# Mutating a helical minibinder against glycine cleavage system H protein

The starting design was a 65-residue minibinder that laid two helices against its target, glycine cleavage system H protein.

Target sequence: MNHPSELKYASTHEWVRIEGDLVVTGISDHAQDALGDLVYVETPEVGQQITAGEQAGVVESVKTASDIHAPVSGTVVEINANLEDDPDFVNDDPYGKGWIYKIKPDNIADVEQLLSSTAYEAGLKA

Starting binder: SLYFLSPEEMRAHIRRIIRRVAPRLRKILERRGTYSEETLARHFAEIVARHVRRVLARQAARAAQ

The predicted pose of the binder on its target:
Amino acid sequence: MNHPSELKYASTHEWVRIEGDLVVTGISDHAQDALGDLVYVETPEVGQQITAGEQAGVVESVKTASDIHAPVSGTVVEINANLEDDPDFVNDDPYGKGWIYKIKPDNIADVEQLLSSTAYEAGLKA
Amino acid sequence: SLYFLSPEEMRAHIRRIIRRVAPRLRKILERRGTYSEETLARHFAEIVARHVRRVLARQAARAAQ
């Protein structure tokens, strides 16, 4: 499993990268591996206000579906339109091409409350 | 709202899901070496049923508020 140390993670398996004043988010390598081959990704809408921890989207695989939770509160500013036709980007490149959406956070300092890669991986063993 | 779909809106949503999922599912089954008309139909039915159940559960949860 690959969980880059420069990222932050939620216990619900979302990752976060800071990009300028925005948060980019997707699902972790652990999460995509557990789900298997994806057939459908539901993103939030651009302009949608989201609250940390609430359901913001869905990933659906051949075998199961899972909610995507907002890692921080804010406004959705961009979605990865490529996932409409190519949901396998989430499987093949979860931290690159597999990004799901971007948030303008209400308070960017909230990112620091998320898990380090080490803390996230420790939670997977529990 | 997106959480309270009329019967027509639900049918349109399911048609969109069918259109997006079917070719992706076929590609996955071909890559796994398990593609047949039977396996496609079986997995497809399971995926659509699961998706519809999730949508209906969301609608029921919001109606109970």

The binder's Ile17, Val21 and Ile47 covered a hydrophobic patch formed by target Val39 and Tyr40, while its Ile28 and His43 met target Val62. Around this core, binder arginines paired with the target's acidic Asp37, Glu42, Asp67 and Asp88. Binder Arg50 engaged target Glu60 and the backbone just beyond it.

All structures and binding changes were predicted by computer, not measured experimentally. Each mutant was built from and compared with the template, meaning the best design up to that point.

## 1. L2D

Under L2D, the predicted interface became neither stronger nor weaker. Position 2 lay in the binder's N-terminal loop, where neither leucine nor aspartate kept a consistent contact with the target. The added negative charge was probably too far from the acidic surface to matter, and the starting design remained the template.

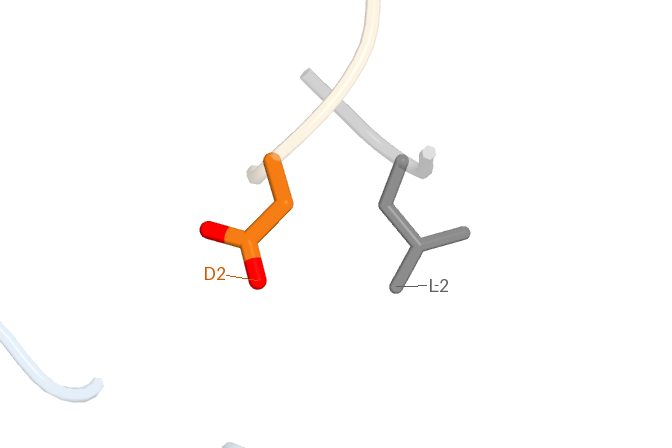
L2D, with the old binder overlaid on the new pose, the old side chain gray and the new one orange; target residues, blue in other close-ups, are too distant to be drawn. The close-ups each come from a single predicted structure, whose polar contacts are dashed; the description keeps to bonds found in a majority of the models.

## 2. R31V

The model indicated that R31V left the strength of the interface about the same. Arg31, in the binder's first helix, had formed a salt bridge with target Asp37, which the short, uncharged valine could not replace. Binder Arg32 also paired with that aspartate and may have made the bridge dispensable. The mutation was not kept.

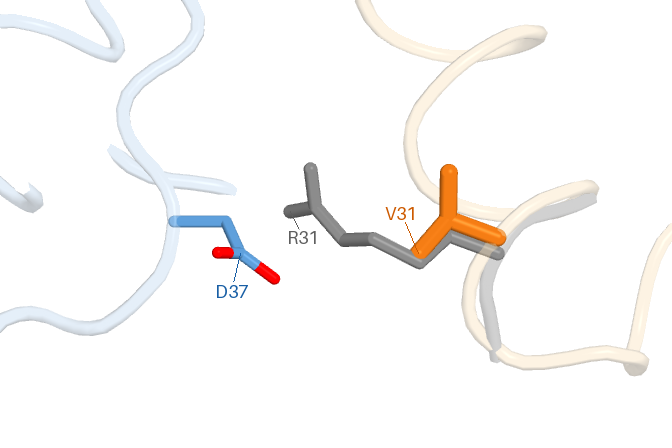
R31V beside target Asp37.

## 3. L25F and R32N

After L25F and R32N, the binder was expected to bind far more loosely. In the first helix, Leu25 had grazed target Val62, and Arg32 had paired with target Asp37. The mutant could not be placed reliably, so its contacts were unknown. Crowding by phenylalanine, loss of the charge or both might have been responsible, and the pair was discarded.

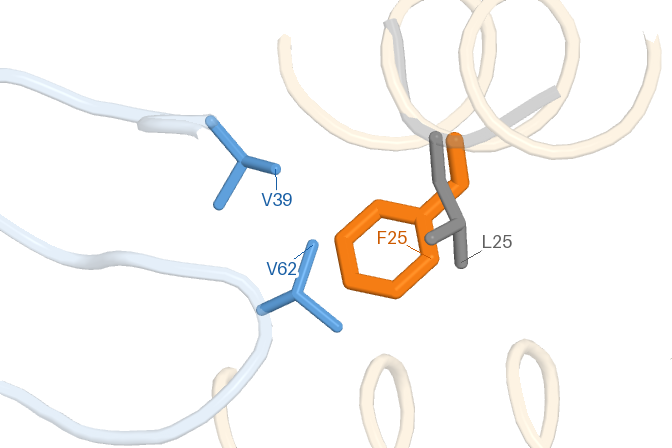
L25F with target Val39 and Val62.

## 4. R32Y and R50E

Under R32Y and R50E, the computed interface became much weaker. Arg50, in the binder's second helix, had formed a salt bridge with target Glu60 and hydrogen bonds to the target backbone at Ser61, Lys63 and Thr64. Glutamate would plausibly be repelled there, while tyrosine at 32 gave up the charge facing target Asp37. No dependable pose emerged, and the effects could not be separated. Neither mutation was retained.

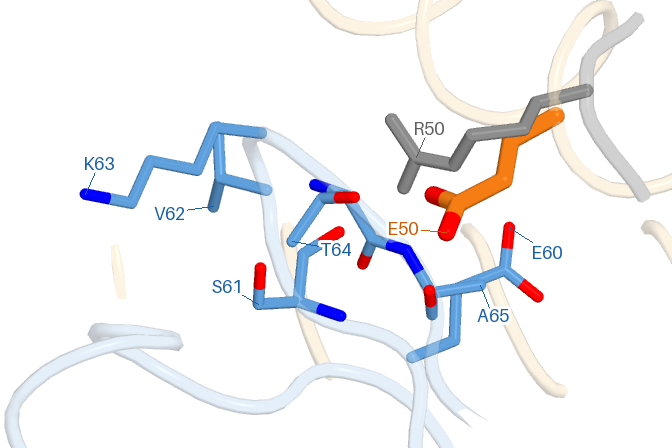
R50E, with the mutant overlaid on the earlier design's pose, beside target Glu60 through Ala65.

## 5. H13L and I47K

According to the model, H13L with I47K greatly weakened the interface. His13, in the binder's first helix, had no persistent partner, whereas Ile47, in the second, had rested against target Val39. The cost of burying a lysine charge at this nonpolar contact was a reasonable explanation, although the mutant's placement was uncertain and neither mutation was tested alone. The template stood.

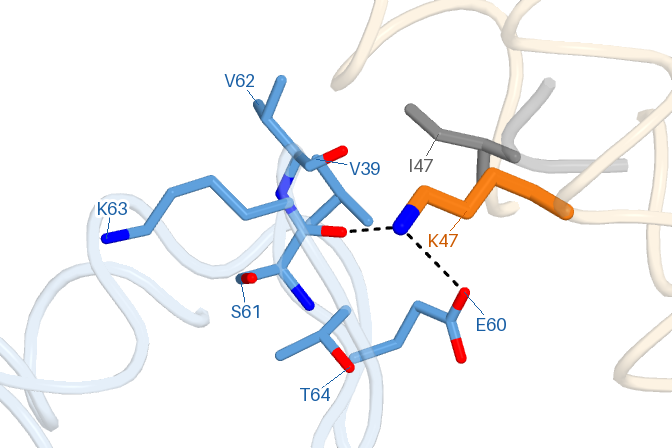
I47K with target Val39 and Glu60 through Thr64.

## 6. R32I and R50I

After R32I and R50I, predicted binding was much looser, and the binder found no convincing position. Isoleucine could reproduce neither the bridge from binder Arg32 to target Asp37 nor the polar network of binder Arg50 around target Glu60. Unlike mutant 4, this pair introduced no acidic side chain, suggesting that a large loss did not require one. It too was set aside.

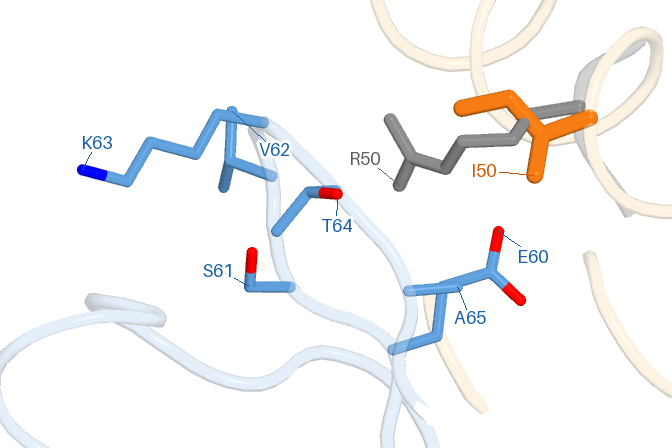
R50I, with the mutant superimposed on the earlier design's pose, near target Glu60 through Ala65.

## 7. R50G

Under R50G alone, the modelled interface became weaker. Glycine lost the salt bridge to target Glu60 and the hydrogen bonds to the adjoining backbone, and it may also have loosened the helix. New contacts from binder Leu2 to target Glu42 and from binder Leu25 to target Val62 did not compensate. This mutant isolated a contribution from Arg50, which stayed in the template.

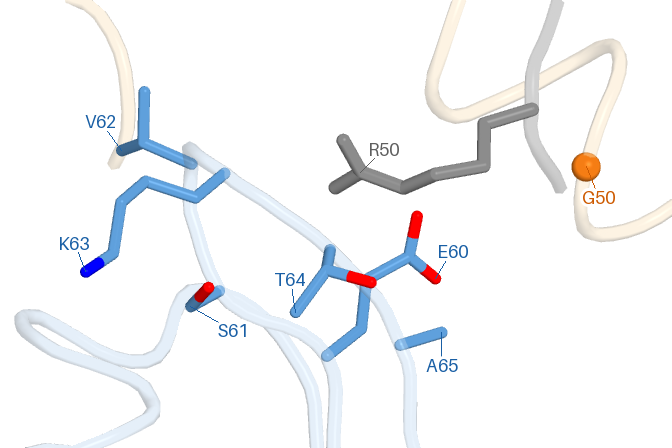
R50G facing target Glu60 through Ala65.

## 8. R24N and R58H

The model indicated that R24N with R58H strengthened the interface. In the binder's first helix, Arg24 had paired with target Asp88 and hydrogen-bonded to the backbone of target Leu38. The shorter asparagine bonded instead to the target backbone at Val39 and Glu84, still lying against Val39 and Pro87. Nearby, binder Arg20 gained a salt bridge to target Glu84.

In the second helix, His58 gave up the arginine's bridge to target Glu42 and only brushed target Gln55. A closer fit around position 24 may have outweighed the lost charges, but this comparison could not divide the credit. The double mutant became the template.

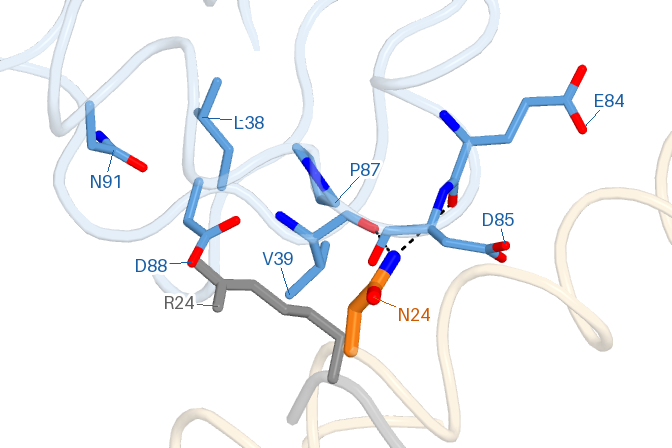
R24N among target Leu38, Val39, Glu84, Pro87 and Asp88.

## 9. A22R and R54G

After A22R and R54G, the binder was predicted to bind much as before. Position 22 in the first helix had no regular target partner with either side chain. In the second helix, glycine removed the contact of Arg54 with target Ala65 and its salt bridge with target Asp67. That bridge apparently added little, unless Arg22 offset its loss indirectly. The template was unchanged.

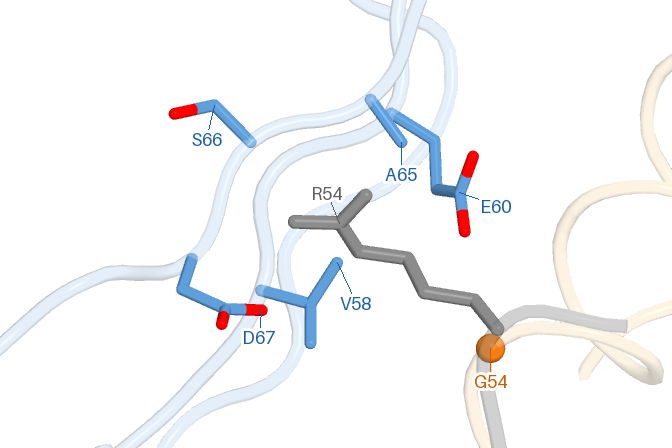
R54G with target Val58, Glu60, Ala65, Ser66 and Asp67.

## 10. R16L and N24K

Under R16L and N24K, the predicted interface became weaker. Binder position 16 only skimmed the target before and after. Lys24 lay against target Val39, Asp85 and Pro87 but lacked the asparagine's backbone hydrogen bonds. Contacts from binder Arg20 to target Tyr40 and from binder Leu25 to target Val39 also disappeared, although Leu25 gained target Val62. The lysine seemed the likelier cause but was not isolated, and both mutations were dropped.

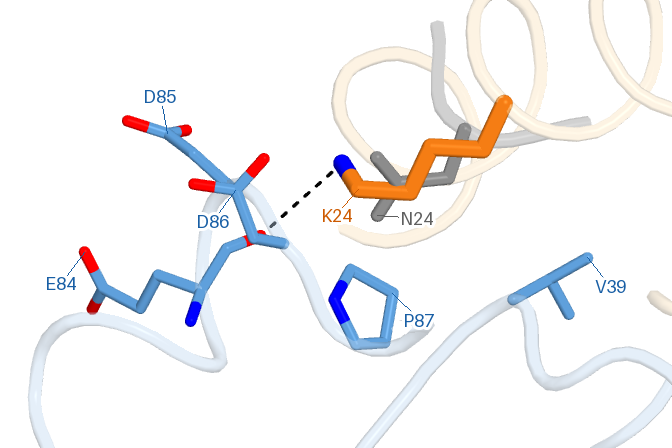
N24K with target Val39 and Glu84 through Pro87.

## 11. N24R

In the model, N24R weakened the interface. The restored arginine recovered its interactions with target Asp88 and Leu38, but the hydrogen bonds to the target backbone at Val39 and Glu84 were lost, as was the bridge from binder Arg20 to target Glu84. Because binder His58 was held constant, this comparison isolated an advantage for Asn24 in this template, perhaps because it left Arg20 room to reach its partner. Asn24 was retained.

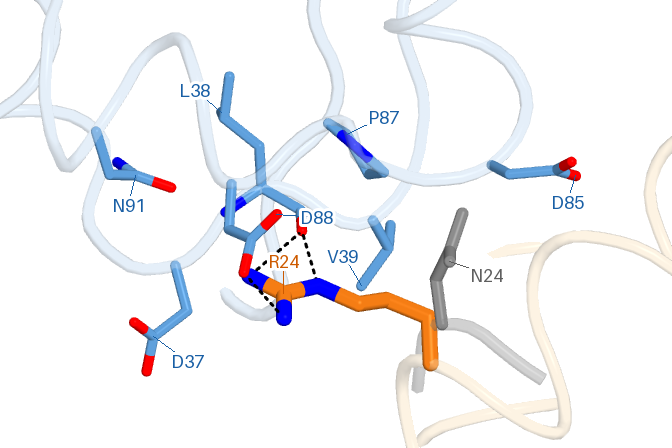
N24R near target Leu38, Val39, Pro87 and Asp88.

## 12. L25Y

After L25Y, the binder was expected to bind far more loosely. In the template, binder Leu25 sat against target Val39, whereas the tyrosine mutant had no trustworthy placement. A large ring with a polar hydroxyl probably fitted poorly into a space suited to leucine, consistent with the phenylalanine in mutant 3. Leucine stayed.

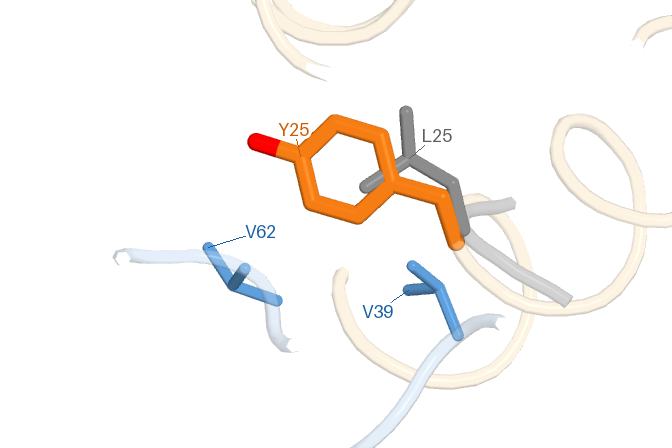
L25Y beside target Val39 and Val62.

## 13. I17F

Under I17F, the computed interface became stronger. Ile17, in the binder's first helix, had contacted target Tyr40, and phenylalanine preserved that contact while also reaching target Glu60. Its broad ring probably covered more of the tyrosine and the nonpolar stem of the glutamate. This mutant became the template, carrying Phe17, Asn24 and His58.

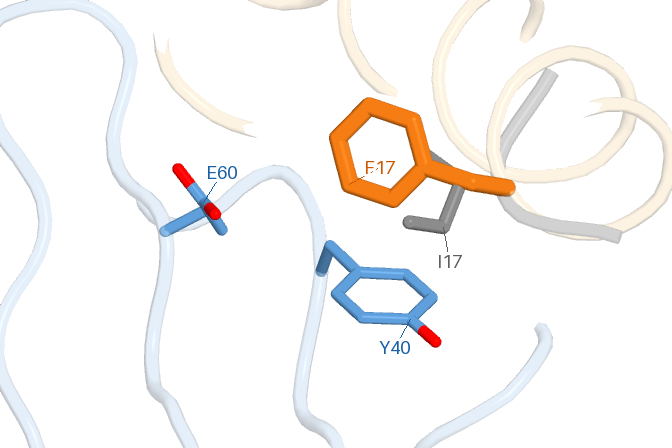
I17F with target Tyr40 and Glu60.

## 14. N24R and H58R

The model indicated that N24R with H58R left the interface about as strong. The original arginines regained their salt bridges to target Asp88 and Glu42. Binder His51 picked up target Tyr40, while binder Leu25 lost target Val39.

The contacts did not settle why this result differed from that of mutant 11. Arg58 may have offset the cost of Arg24, or Phe17 may have made position 24 less influential. The template kept Asn24 and His58.

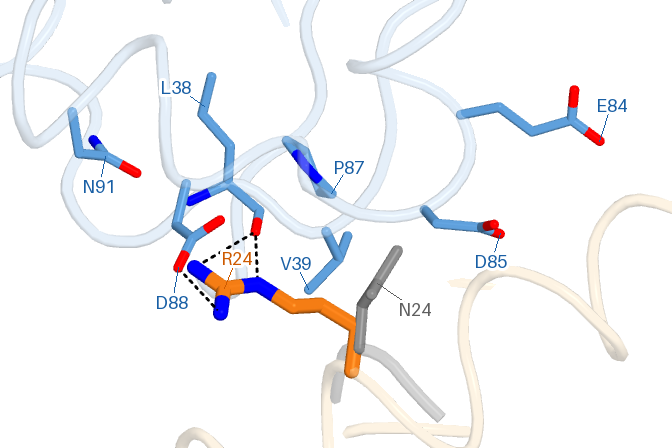
N24R among target Leu38, Val39, Glu84, Pro87 and Asp88.

## 15. S1K and Y3R

After S1K and Y3R, predicted binding was essentially as before. In the binder's N-terminal loop, Ser1 had brushed target Gln48, Gln55 and Ala56, and Tyr3 had brushed target Glu42. Lys1 only grazed target Glu42 and Glu54, and Arg3 found no lasting partner. The loop was perhaps too mobile to hold a salt bridge, and neither mutation was adopted.

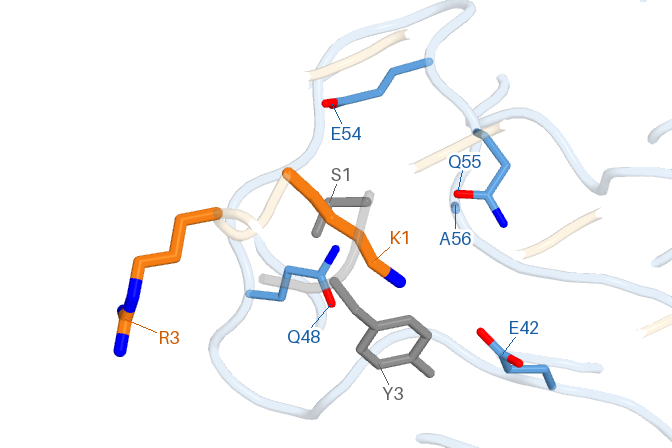
S1K and Y3R with target Glu42, Gln48, Glu54, Gln55 and Ala56.

## 16. R20K

Under R20K, the modelled interface was neither stronger nor weaker. Like arginine, lysine at this first-helix position lay against target Tyr40 and Glu84 and formed a salt bridge with the latter. A long aliphatic stem ending in a positive charge appeared sufficient for the role. The template retained Arg20.

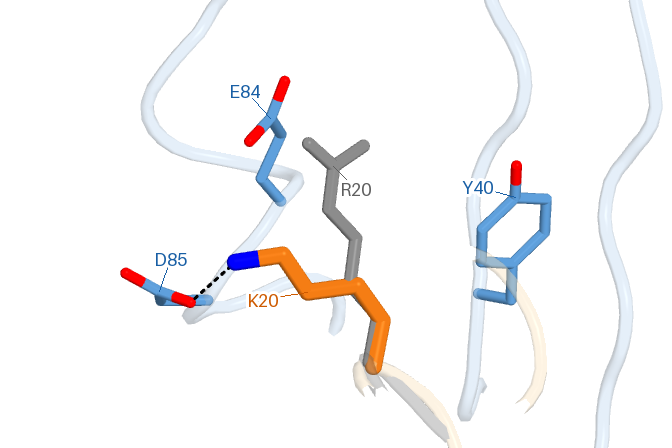
R20K beside target Tyr40, Glu84 and Asp85.

## 17. R50F

According to the model, R50F greatly weakened the interface. In this template, binder Arg50 paired with target Glu60 and hydrogen-bonded to the target backbone at Ser61, Val62 and Thr64. Phenylalanine kept only a contact with target Ala65, and a new hydrogen bond from binder Tyr3 to target Gln55 did not make up the difference. The site seemed to need arginine's charge and hydrogen-bond donors, which every replacement side chain had lacked. The mutation was rejected.

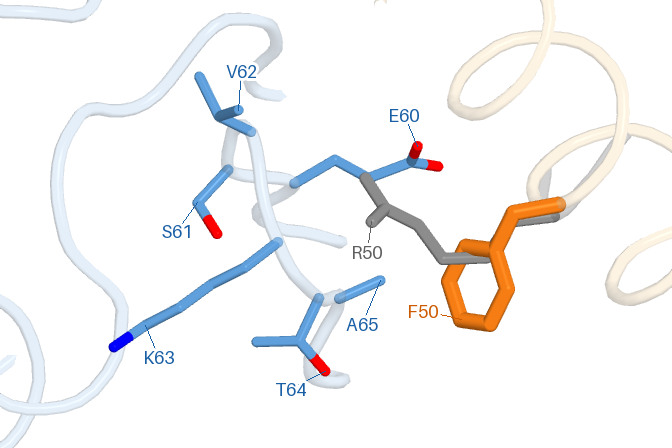
R50F against target Glu60 through Ala65.

## 18. N24S

After N24S, the binder was expected to bind about as tightly as the template. Serine still touched target Val39 but lost the hydrogen bond to its backbone and the contact with target Pro87. Binder Arg20 exchanged its bridge to target Glu84 for a hydrogen bond to the backbone of target Val41, possibly compensating. Another small polar residue was thus tolerated, though Asn24 remained.

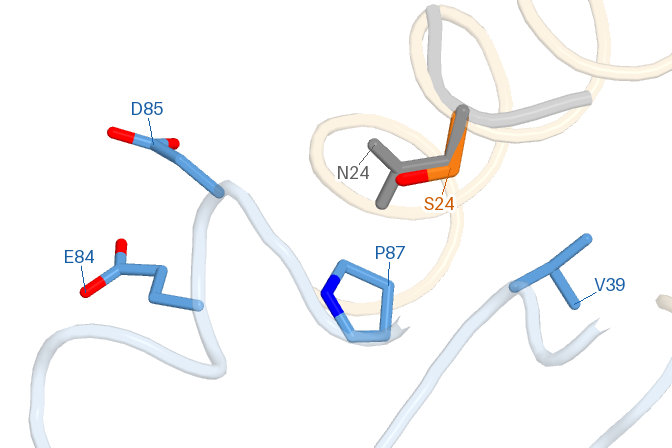
N24S with target Val39, Glu84, Asp85 and Pro87.

## 19. L25G

Under L25G, the predicted interface became much weaker. Glycine scarcely reached target Val39, and binder Ile28 lost target Val62, which binder Ile47 now met. Binder Arg31 switched from target Asp37 to Asp92. Removing the leucine probably left a cavity and made the first helix more flexible. Together with the aromatic replacements, this suggested a narrow tolerance for size, and Leu25 was kept.

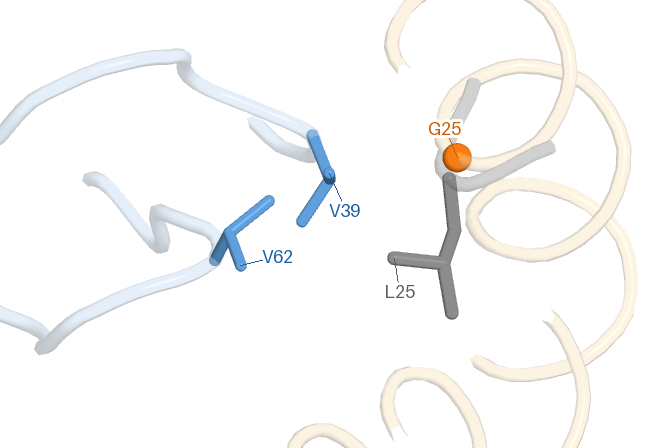
L25G near target Val39 and Val62.

## The final design and what the target wants

The best design was mutant 13, which combined I17F, R24N and R58H. It was predicted to bind far better than the start, and its interface was modelled with confidence.

Final binder: SLYFLSPEEMRAHIRRFIRRVAPNLRKILERRGTYSEETLARHFAEIVARHVRRVLAHQAARAAQ

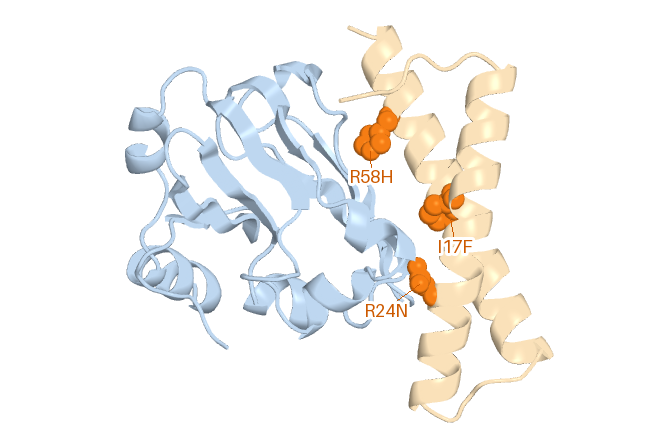
The final complex, with the target pale blue, the binder pale orange and the side chains that differ from the start as orange spheres.

The predictions favored a fitted hydrophobic core over target Val39, Tyr40 and Val62. Binder position 17 did better with phenylalanine than with isoleucine, whereas position 25 preferred leucine to both larger and smaller residues. Binder Val21, Ile28 and Ile47 completed this core, although none was tested alone. Beside it, the predictions favored arginine at binder position 50, anchored to target Glu60 and the backbone of the following loop.

At binder position 24, a small polar residue, asparagine or serine, was the safer choice, though the penalty for a long basic one depended on the other mutations present. The outer salt bridges from binder positions 31, 54 and 58 appeared replaceable, and the N-terminal loop tolerated either charge. The predictions argued against replacing Arg50, placing glycine or an aromatic ring at 25 and, more tentatively, burying a charge at 47.